Today's target is the transcription antitermination protein NusB, from Bacteria.

Target sequence: MATTQGVQNRRRSREIALQVLYSLAQGNVSYDQTFDMYVHEAPLVQAYALKLIQGVQAHQDAILAEVGAHTENWGIDRVAVVDRVILSIAVFEMKYGKPPIKTAIAANEAVELAKEFGGAESGSFVNGVLRGVGGAGD

The binder is a nanobody, and both chains are numbered sequentially from their first residue.

Starting design: EVQLVESGGGLVQAGGSLRLSCAASGSISPFSRRRWYRQAPGKQRELVASISPLGITDYVDSVKGRFTISRDNAENTLYLQMNSLKPEDTAVYYCWDGYRRGEPYEYWGQGTQVTVSS

Every structure here is a computed model, and every outcome is a predicted change in binding; nothing was measured.

## Candidate 1: p.Gly98Ala + p.Tyr99Phe

The first candidate made two neighbouring changes in CDR3. In the starting design, the binder's Gly98 only grazed the target's Glu116, while Tyr99 hydrogen-bonded to the target's Glu15.

The p.Gly98Ala + p.Tyr99Phe variant's predicted affinity probably sank far below that of the starting design, which remained the best design so far. The model could not place the changed residues reliably, so no new contacts can be described. Phenylalanine has no hydroxyl, so losing the bond to Glu15 is a plausible part of the story, but the two changes were not separated here.

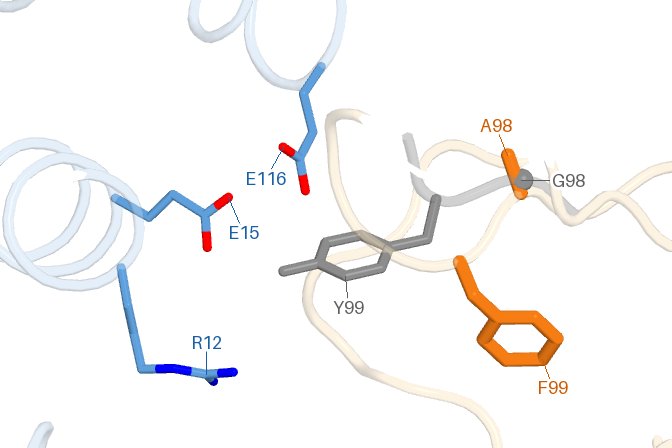
Close-up of p.Gly98Ala + p.Tyr99Phe near the target's Arg12, Glu15 and Glu116, with old side chains in gray, new ones in orange and target residues in blue. In every panel, a dashed line is a polar contact in that particular model; a bond that most other predictions lack is treated as absent in the text.

## Candidate 2: p.Ser52Met + p.Pro53Ile

Next came two adjacent CDR2 positions, both resting against the target's Phe117. The side chain of Ser52 also hydrogen-bonded to the backbone of Phe117.

The p.Ser52Met + p.Pro53Ile pair was predicted to weaken binding, and by a wide margin. The best design so far was still the starting one. The variant's own pose was too uncertain to read. Methionine cannot replace serine's side-chain hydrogen bond, which may have contributed; how much the change at Pro53 mattered is unknown.

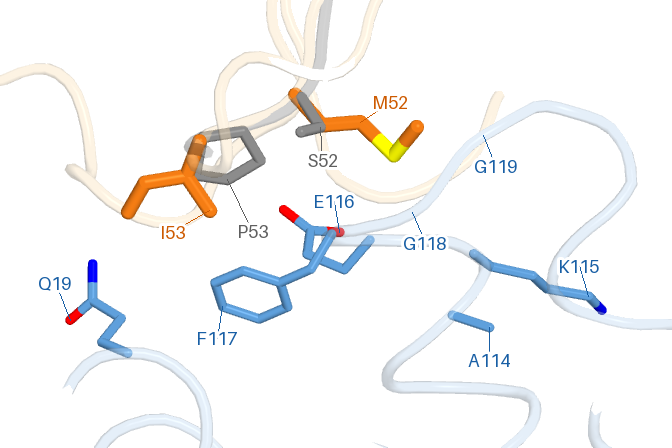
Close-up of p.Ser52Met + p.Pro53Ile, laid onto the earlier design's pose, with the target's Gln19, Ala114, Lys115, Glu116, Phe117, Gly118 and Gly119.

## Candidate 3: p.Gly98Phe

This candidate returned to Gly98 in CDR3, changing it alone. The glycine had only a marginal contact with the target's Glu116, and the change put a large aromatic ring in its place.

Against the target, the p.Gly98Phe form was predicted to perform much worse than the best design so far, which was kept. No trustworthy position emerged for the new ring. The old contact was too slight to account for so large a drop. Perhaps the bulk of phenylalanine was poorly tolerated at this spot, but the contacts do not show it.

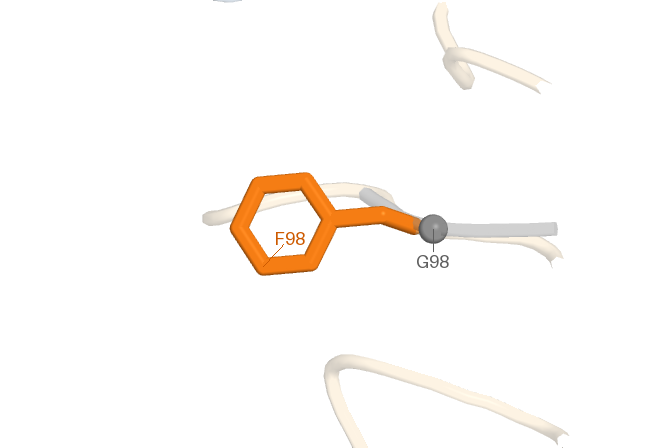
Close-up of p.Gly98Phe, with no target residue close enough to be drawn.

## Candidate 4: p.Ser52Leu

Here Ser52 in CDR2 was changed by itself. As before, its side chain hydrogen-bonded to the backbone of the target's Phe117 and rested against that residue.

The model said that p.Ser52Leu greatly weakens the interface with the target, so the best design so far did not change. Leucine's placement was not dependable enough to list contacts. The likely reason is polarity: leucine is greasy and larger, and it cannot make the hydrogen bond that serine made.

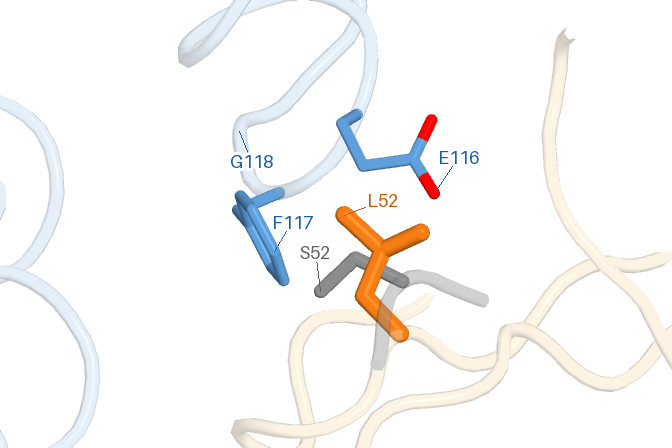
Close-up of p.Ser52Leu near the target's Glu116, Phe117 and Gly118.

## Candidate 5: p.Leu54Ile

Leu54, also in CDR2, reached the most extensive greasy patch in this interface. It lay against the target's Leu18, Gln19, Tyr22, Val82 and Phe117. The change swapped it for its isomer, isoleucine, which has the same size and polarity but branches closer to the backbone.

The likely effect of p.Leu54Ile was that predicted binding got weaker, and the best design so far stood. The model gave no clear view of where isoleucine settled. Since size and greasiness were unchanged, the difference in side-chain shape is the natural suspect.

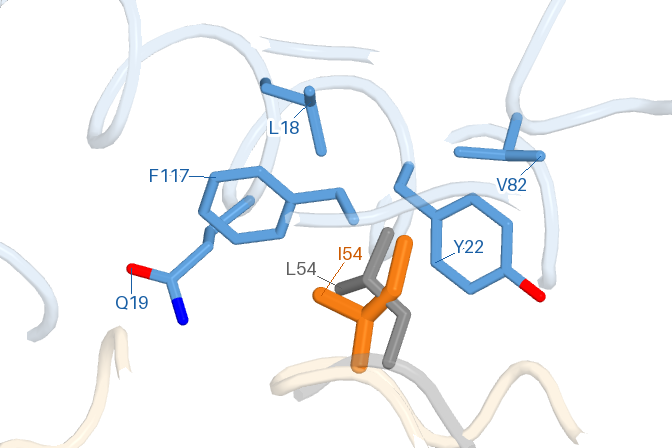
Close-up of p.Leu54Ile near the target's Leu18, Gln19, Tyr22, Val82 and Phe117.

## Candidate 6: p.Ile56Thr + p.Arg101Tyr

This candidate joined a CDR2 change to a CDR3 change. Ile56 lay against the target's Val82 and Gly118. Arg101 had mixed surroundings: salt bridges with Glu15 and Glu109, a side-chain hydrogen bond to the backbone of Arg11, and packing on Arg11, Glu15 and Leu113. It also sat close to the like charge of Arg11.

As a result of p.Ile56Thr + p.Arg101Tyr, predicted affinity decreased, and the best design so far was retained. Neither new side chain could be placed with confidence. Threonine is less greasy than isoleucine, and tyrosine cannot form arginine's salt bridges. Either loss could have hurt, and the pair does not say which did.

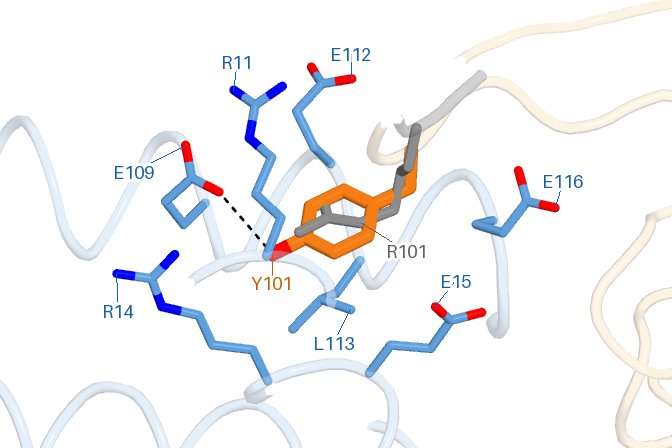
Close-up of p.Arg101Tyr, with the target's Arg11, Arg14, Glu15, Glu109, Glu112, Leu113 and Glu116.

## Candidate 7: p.Ser32Glu + p.Ser52Thr

Two serines changed together. Ser32 in CDR1 had just a passing contact with the target's Glu116. Ser52 in CDR2 kept its side-chain hydrogen bond to the backbone of Phe117 and its packing there.

The p.Ser32Glu + p.Ser52Thr variant's predicted affinity probably sank below that of the best design so far, which carried on unchanged. The new contacts could not be resolved. One possible reason is that Glu32 brought a negative charge towards the target's own Glu116. Threonine retains a hydroxyl, so its share in the result is unclear.

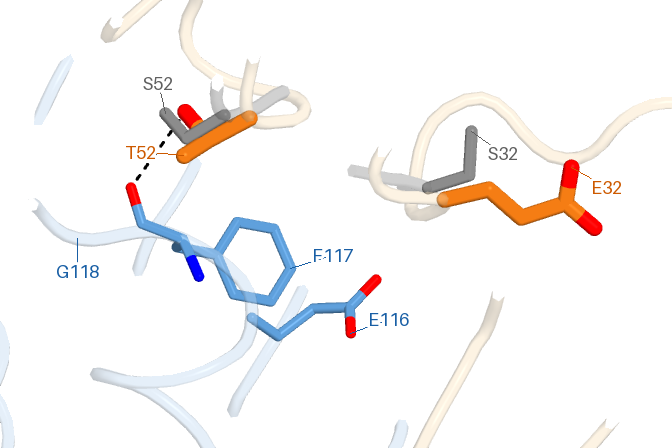
Close-up of p.Ser32Glu + p.Ser52Thr near the target's Glu116, Phe117 and Gly118.

## Candidate 8: p.Arg101Ser + p.Gly102Thr

Back in CDR3, Arg101 was changed again, now with its neighbour. The arginine still had its salt bridges to Glu15 and Glu109 and its uneasy closeness to Arg11. Gly102 had no steady contact with the target.

The p.Arg101Ser + p.Gly102Thr pair was predicted to improve binding, and it became the best design so far. Ser101 hydrogen-bonded to Glu15, and Thr102 lay against Gln8 and Arg11. Elsewhere, Tyr99 gained a hydrogen bond to Arg12 and packing on Glu116, and the backbone of Pro30 bonded to Gln19. Relief from the like charge of Arg11 may have helped, as may the new threonine contacts; the two changes cannot be credited separately.

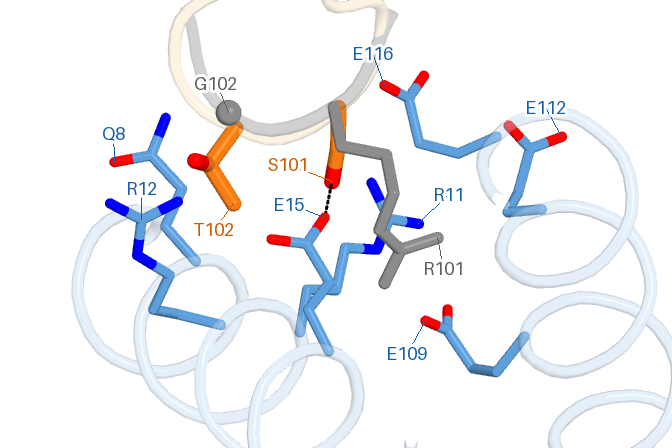
Close-up of p.Arg101Ser + p.Gly102Thr near the target's Gln8, Arg11, Arg12, Glu15, Glu109, Glu112 and Glu116.

## Candidate 9: p.Pro53Asn

Pro53 in CDR2 was now changed alone, in the new background. It rested on the target's Glu116 and Phe117.

Against the target, the p.Pro53Asn form was predicted to perform worse than the best design so far, and was not carried forward. Asn53 still touched Phe117 but no longer Glu116. Further away, the backbone hydrogen bonds from Pro30 to Gln19 and from Arg33 to Glu116 disappeared, as did Phe31's packing on Ile16. Asparagine is more polar than proline, which probably suits the face of Phe117 less well.

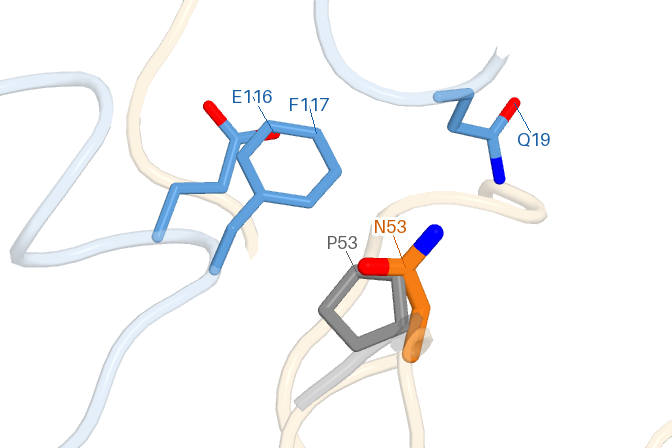
Close-up of p.Pro53Asn near the target's Gln19, Glu116 and Phe117.

## Candidate 10: p.Arg33Thr + p.Ser52Thr

This candidate reached Arg33 in CDR1, whose side chain hydrogen-bonded to the backbone of the target's Lys115, Glu116 and Gly118. Its own backbone also bonded to Glu116. Ser52 changed alongside it, with its familiar bond to the backbone of Phe117.

The model said that p.Arg33Thr + p.Ser52Thr severely weakens the interface with the target. The best design so far stayed in place. No new contacts could be read with confidence. Threonine is much shorter than arginine and probably could not replace its several hydrogen bonds, though the change at Ser52 may also have counted.

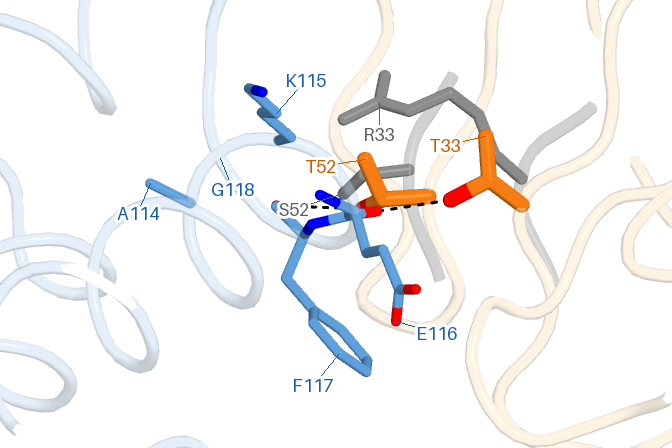
Close-up of p.Arg33Thr + p.Ser52Thr near the target's Ala114, Lys115, Glu116, Phe117 and Gly118.

## Candidate 11: p.Tyr99Phe

Tyr99 had been changed earlier along with Gly98; here it changed alone. In the current background it hydrogen-bonded to the target's Arg12 and Glu15 and packed on Glu15 and Glu116.

The likely effect of p.Tyr99Phe was that predicted binding got much weaker, so the best design so far held its place. Phenylalanine's position remained unsettled in the model. This change removes just the hydroxyl and keeps the ring, which points to the lost hydrogen bonds among charged target residues.

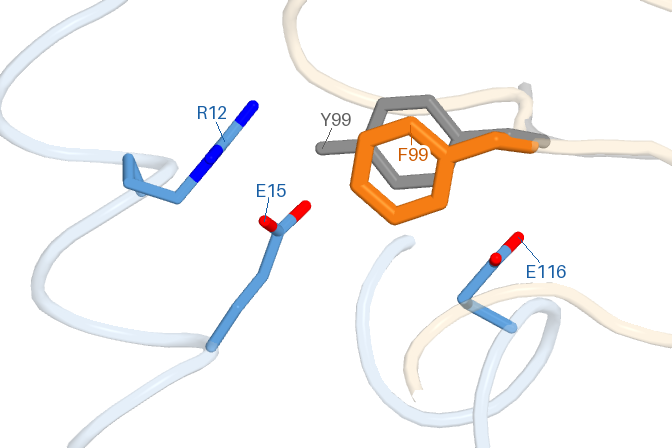
Close-up of p.Tyr99Phe near the target's Arg12, Glu15 and Glu116.

## Candidate 12: p.Thr102Phe

Thr102, one of the residues brought in by the p.Arg101Ser + p.Gly102Thr candidate, rested on the target's Gln8 and Arg11. The change replaced it with a large aromatic side chain.

As a result of p.Thr102Phe, predicted affinity decreased, and threonine was kept in the best design so far. Phe102 retained both neighbours and added Val7. Yet Tyr99 lost its hydrogen bond to Arg12, Pro30's backbone lost its bond to Gln19, and Phe31 no longer packed on Ile16. The bulkier ring perhaps bought its local contact at the cost of those others.

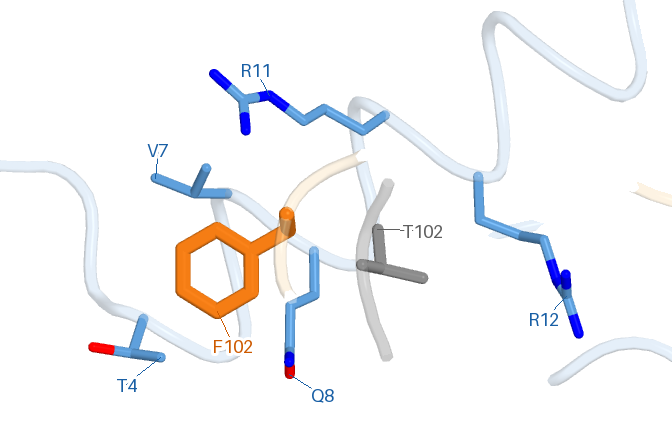
Close-up of p.Thr102Phe near the target's Thr4, Val7, Gln8, Arg11 and Arg12.

## Candidate 13: p.Phe31Leu

Phe31 in CDR1 lay across the target's Arg12, Glu15, Ile16, Gln19 and Phe117. The change kept the side chain greasy but removed the aromatic ring.

The p.Phe31Leu variant's predicted affinity probably sank below that of the best design so far, which was left as it was. Leu31 still touched Arg12, Gln19 and Phe117, but not Glu15 or Ile16. The backbone bonds from Pro30 to Gln19 and Arg33 to Glu116 were lost, along with Tyr99's bond to Arg12. The smaller side chain may simply have covered less of the target.

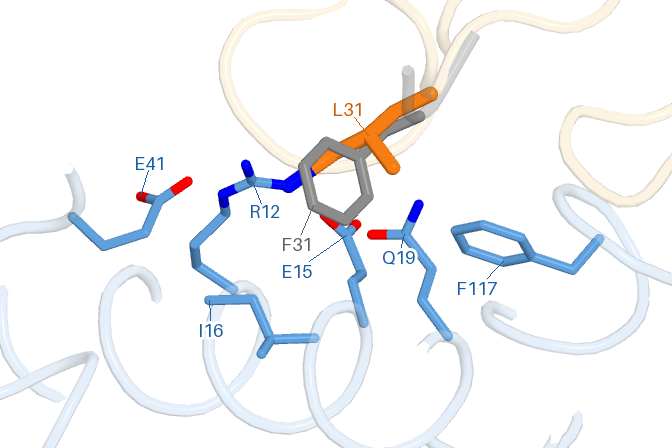
Close-up of p.Phe31Leu near the target's Arg12, Glu15, Ile16, Gln19, Glu41 and Phe117.

## Candidate 14: p.Leu54Thr

Leu54 came up again, still against the target's Leu18, Gln19, Tyr22, Val82 and Phe117. This time the replacement was threonine, which is smaller and carries a hydroxyl.

The p.Leu54Thr change was predicted to weaken binding by a large margin, and the best design so far kept its leucine. The model offered no firm placement for threonine. A polar, smaller side chain is probably a poor partner for a patch built largely from greasy and aromatic residues.

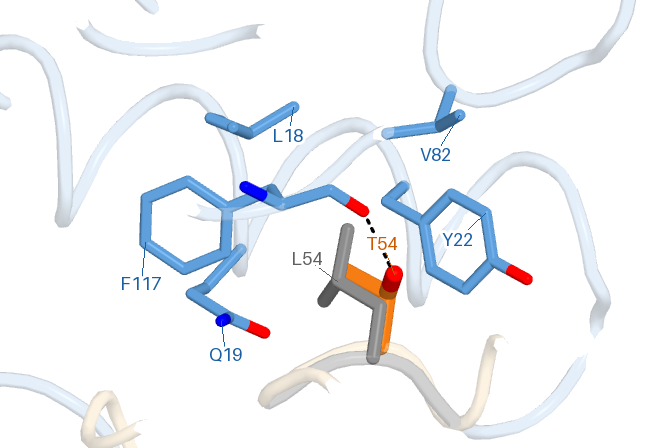
Close-up of p.Leu54Thr near the target's Leu18, Gln19, Tyr22, Val82 and Phe117.

## Candidate 15: p.Tyr99Arg

Tyr99 still hydrogen-bonded to the target's Arg12 and Glu15 and packed on Glu15 and Glu116. The change exchanged its ring and hydroxyl for a long, positively charged side chain.

Against the target, the p.Tyr99Arg form was predicted to perform better than its predecessor, and it became the best design so far. Arg99 formed salt bridges with Glu15 and Glu116, despite lying near the like charge of Arg12, and Thr102 gained a hydrogen bond to Glu15. Pro30 and Arg33 lost their backbone bonds, and Phe31 its packing on Ile16. Opposite charges meeting at the two glutamates probably outweighed these losses.

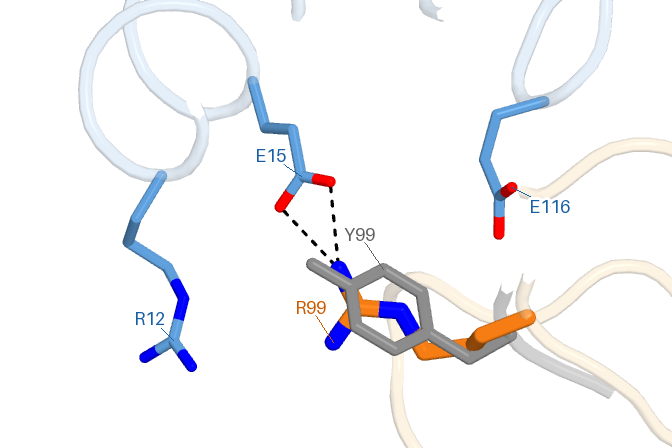
Close-up of p.Tyr99Arg near the target's Arg12, Glu15 and Glu116.

## Candidate 16: p.Leu54Ile + p.Arg99Lys

Two conservative changes came together. Leu54 now packed on the target's Tyr22, Val82 and Phe117, and Arg99 held its salt bridges with Glu15 and Glu116.

The model said that p.Leu54Ile + p.Arg99Lys weakens the interface with the target, so the best design so far retained leucine and arginine. Ile54 kept its neighbours and added Leu18, while Thr102 gained packing on Gln8. Lys99 held the salt bridge with Glu15 but not the one with Glu116. That missing salt bridge is a reasonable suspect, though the change at Leu54 could have contributed.

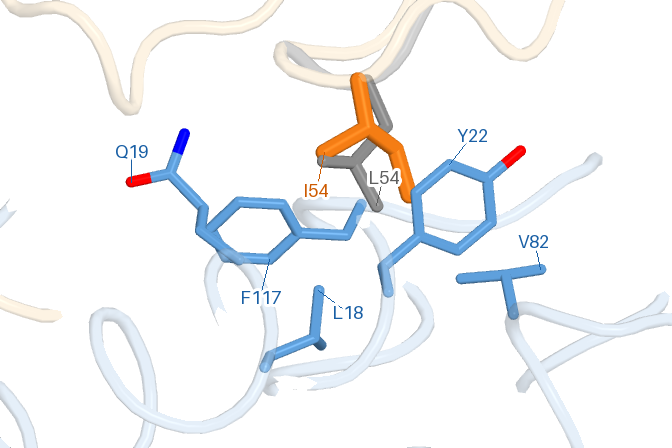
Close-up of p.Leu54Ile near the target's Leu18, Gln19, Tyr22, Val82 and Phe117.

## Candidate 17: p.Phe31Ile

Phe31 was revisited, now beside Arg99 rather than Tyr99. It packed on the target's Glu15, Gln19 and Phe117, and the change put isoleucine in its place.

The likely effect of p.Phe31Ile was that predicted binding got stronger, and this candidate became the best design so far. Ile31 touched only Phe117. Thr102 gained packing on Gln8, and Arg99 was no longer listed close to the like charge of Arg12. Fewer direct contacts do not explain a gain; the easing around Arg99 might, but that is tentative.

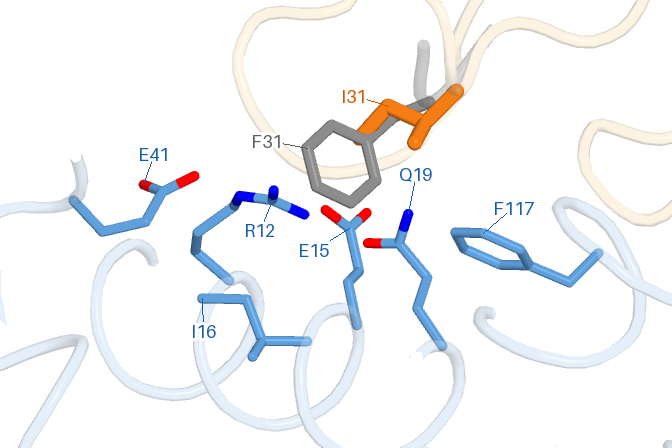
Close-up of p.Phe31Ile near the target's Arg12, Glu15, Ile16, Gln19, Glu41 and Phe117.

## Candidate 18: p.Ser52Val

Ser52 was changed alone once more. Its side chain still hydrogen-bonded to the backbone of the target's Phe117 and packed there. Valine is of modest size but has no hydroxyl.

As a result of p.Ser52Val, predicted affinity decreased sharply, and serine stayed. The variant's contacts could not be read reliably. As with leucine, the missing hydrogen bond is the likeliest reason.

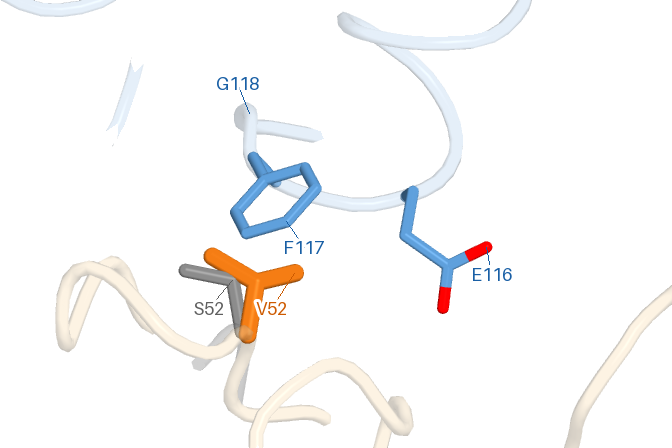
Close-up of p.Ser52Val, laid onto the earlier design's pose, near the target's Glu116, Phe117 and Gly118.

## The design that came out on top

The overall best was the p.Phe31Ile candidate. Relative to the start it carried p.Phe31Ile + p.Tyr99Arg + p.Arg101Ser + p.Gly102Thr, and its predicted binding was far better.

Final design: EVQLVESGGGLVQAGGSLRLSCAASGSISPISRRRWYRQAPGKQRELVASISPLGITDYVDSVKGRFTISRDNAENTLYLQMNSLKPEDTAVYYCWDGRRSTEPYEYWGQGTQVTVSS

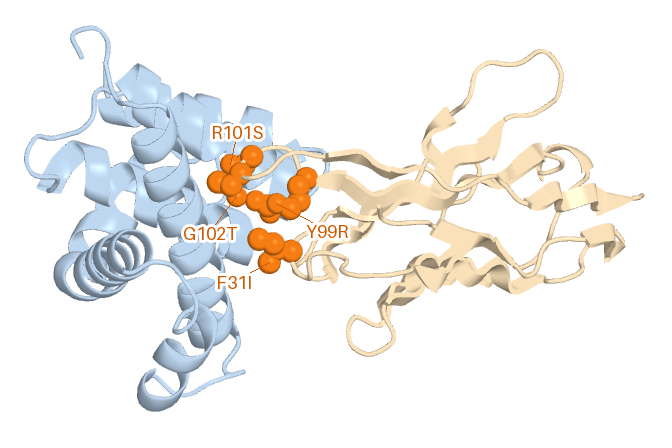
The whole final complex, with the target in pale blue, the binder in pale orange and the side chains that differ from the start as orange spheres.

## What this target wants from a binder

The predictions favor a binder that treats this surface as two neighbourhoods. Around the target's Phe117, Tyr22 and Val82, CDR2 needs a close, mostly greasy fit. Leucine at 54 was preferred to threonine, and to isoleucine when that was tested alone. Proline at 53 was preferred to asparagine. Ser52 is the polar exception: its small side chain bonds to the backbone of Phe117, and leucine and valine both failed to replace it in the predictions. Threonine there was tried only in company, so it remains unsettled. So does Ile56, although it packs on Val82 and Gly118 in the final model.

Around Glu15, Glu112 and Glu116, CDR3 benefits from positive charge. Arginine at 99 was favored over tyrosine, while phenylalanine there was strongly disfavored. Lysine looked weaker, but only alongside another change. Arg100 was never varied; in the final model it forms a salt bridge with Glu112. Charge still needs care, because Arg11, Arg12 and Lys115 lie close by. Serine at 101 with threonine at 102 was a favorable pair, and phenylalanine at 102 was not.

Arg33 is worth keeping for its hydrogen bonds to the backbone of Lys115, Glu116 and Gly118, though its one test included a second change. Position 31 accepts a greasy side chain, but the preference is subtle: leucine lost ground beside Tyr99, isoleucine gained beside Arg99, and the contacts do not settle why. Finally, the predictions advise against a bulky ring at Gly98, and against greasy replacements wherever a side chain is already hydrogen-bonding to the target's backbone.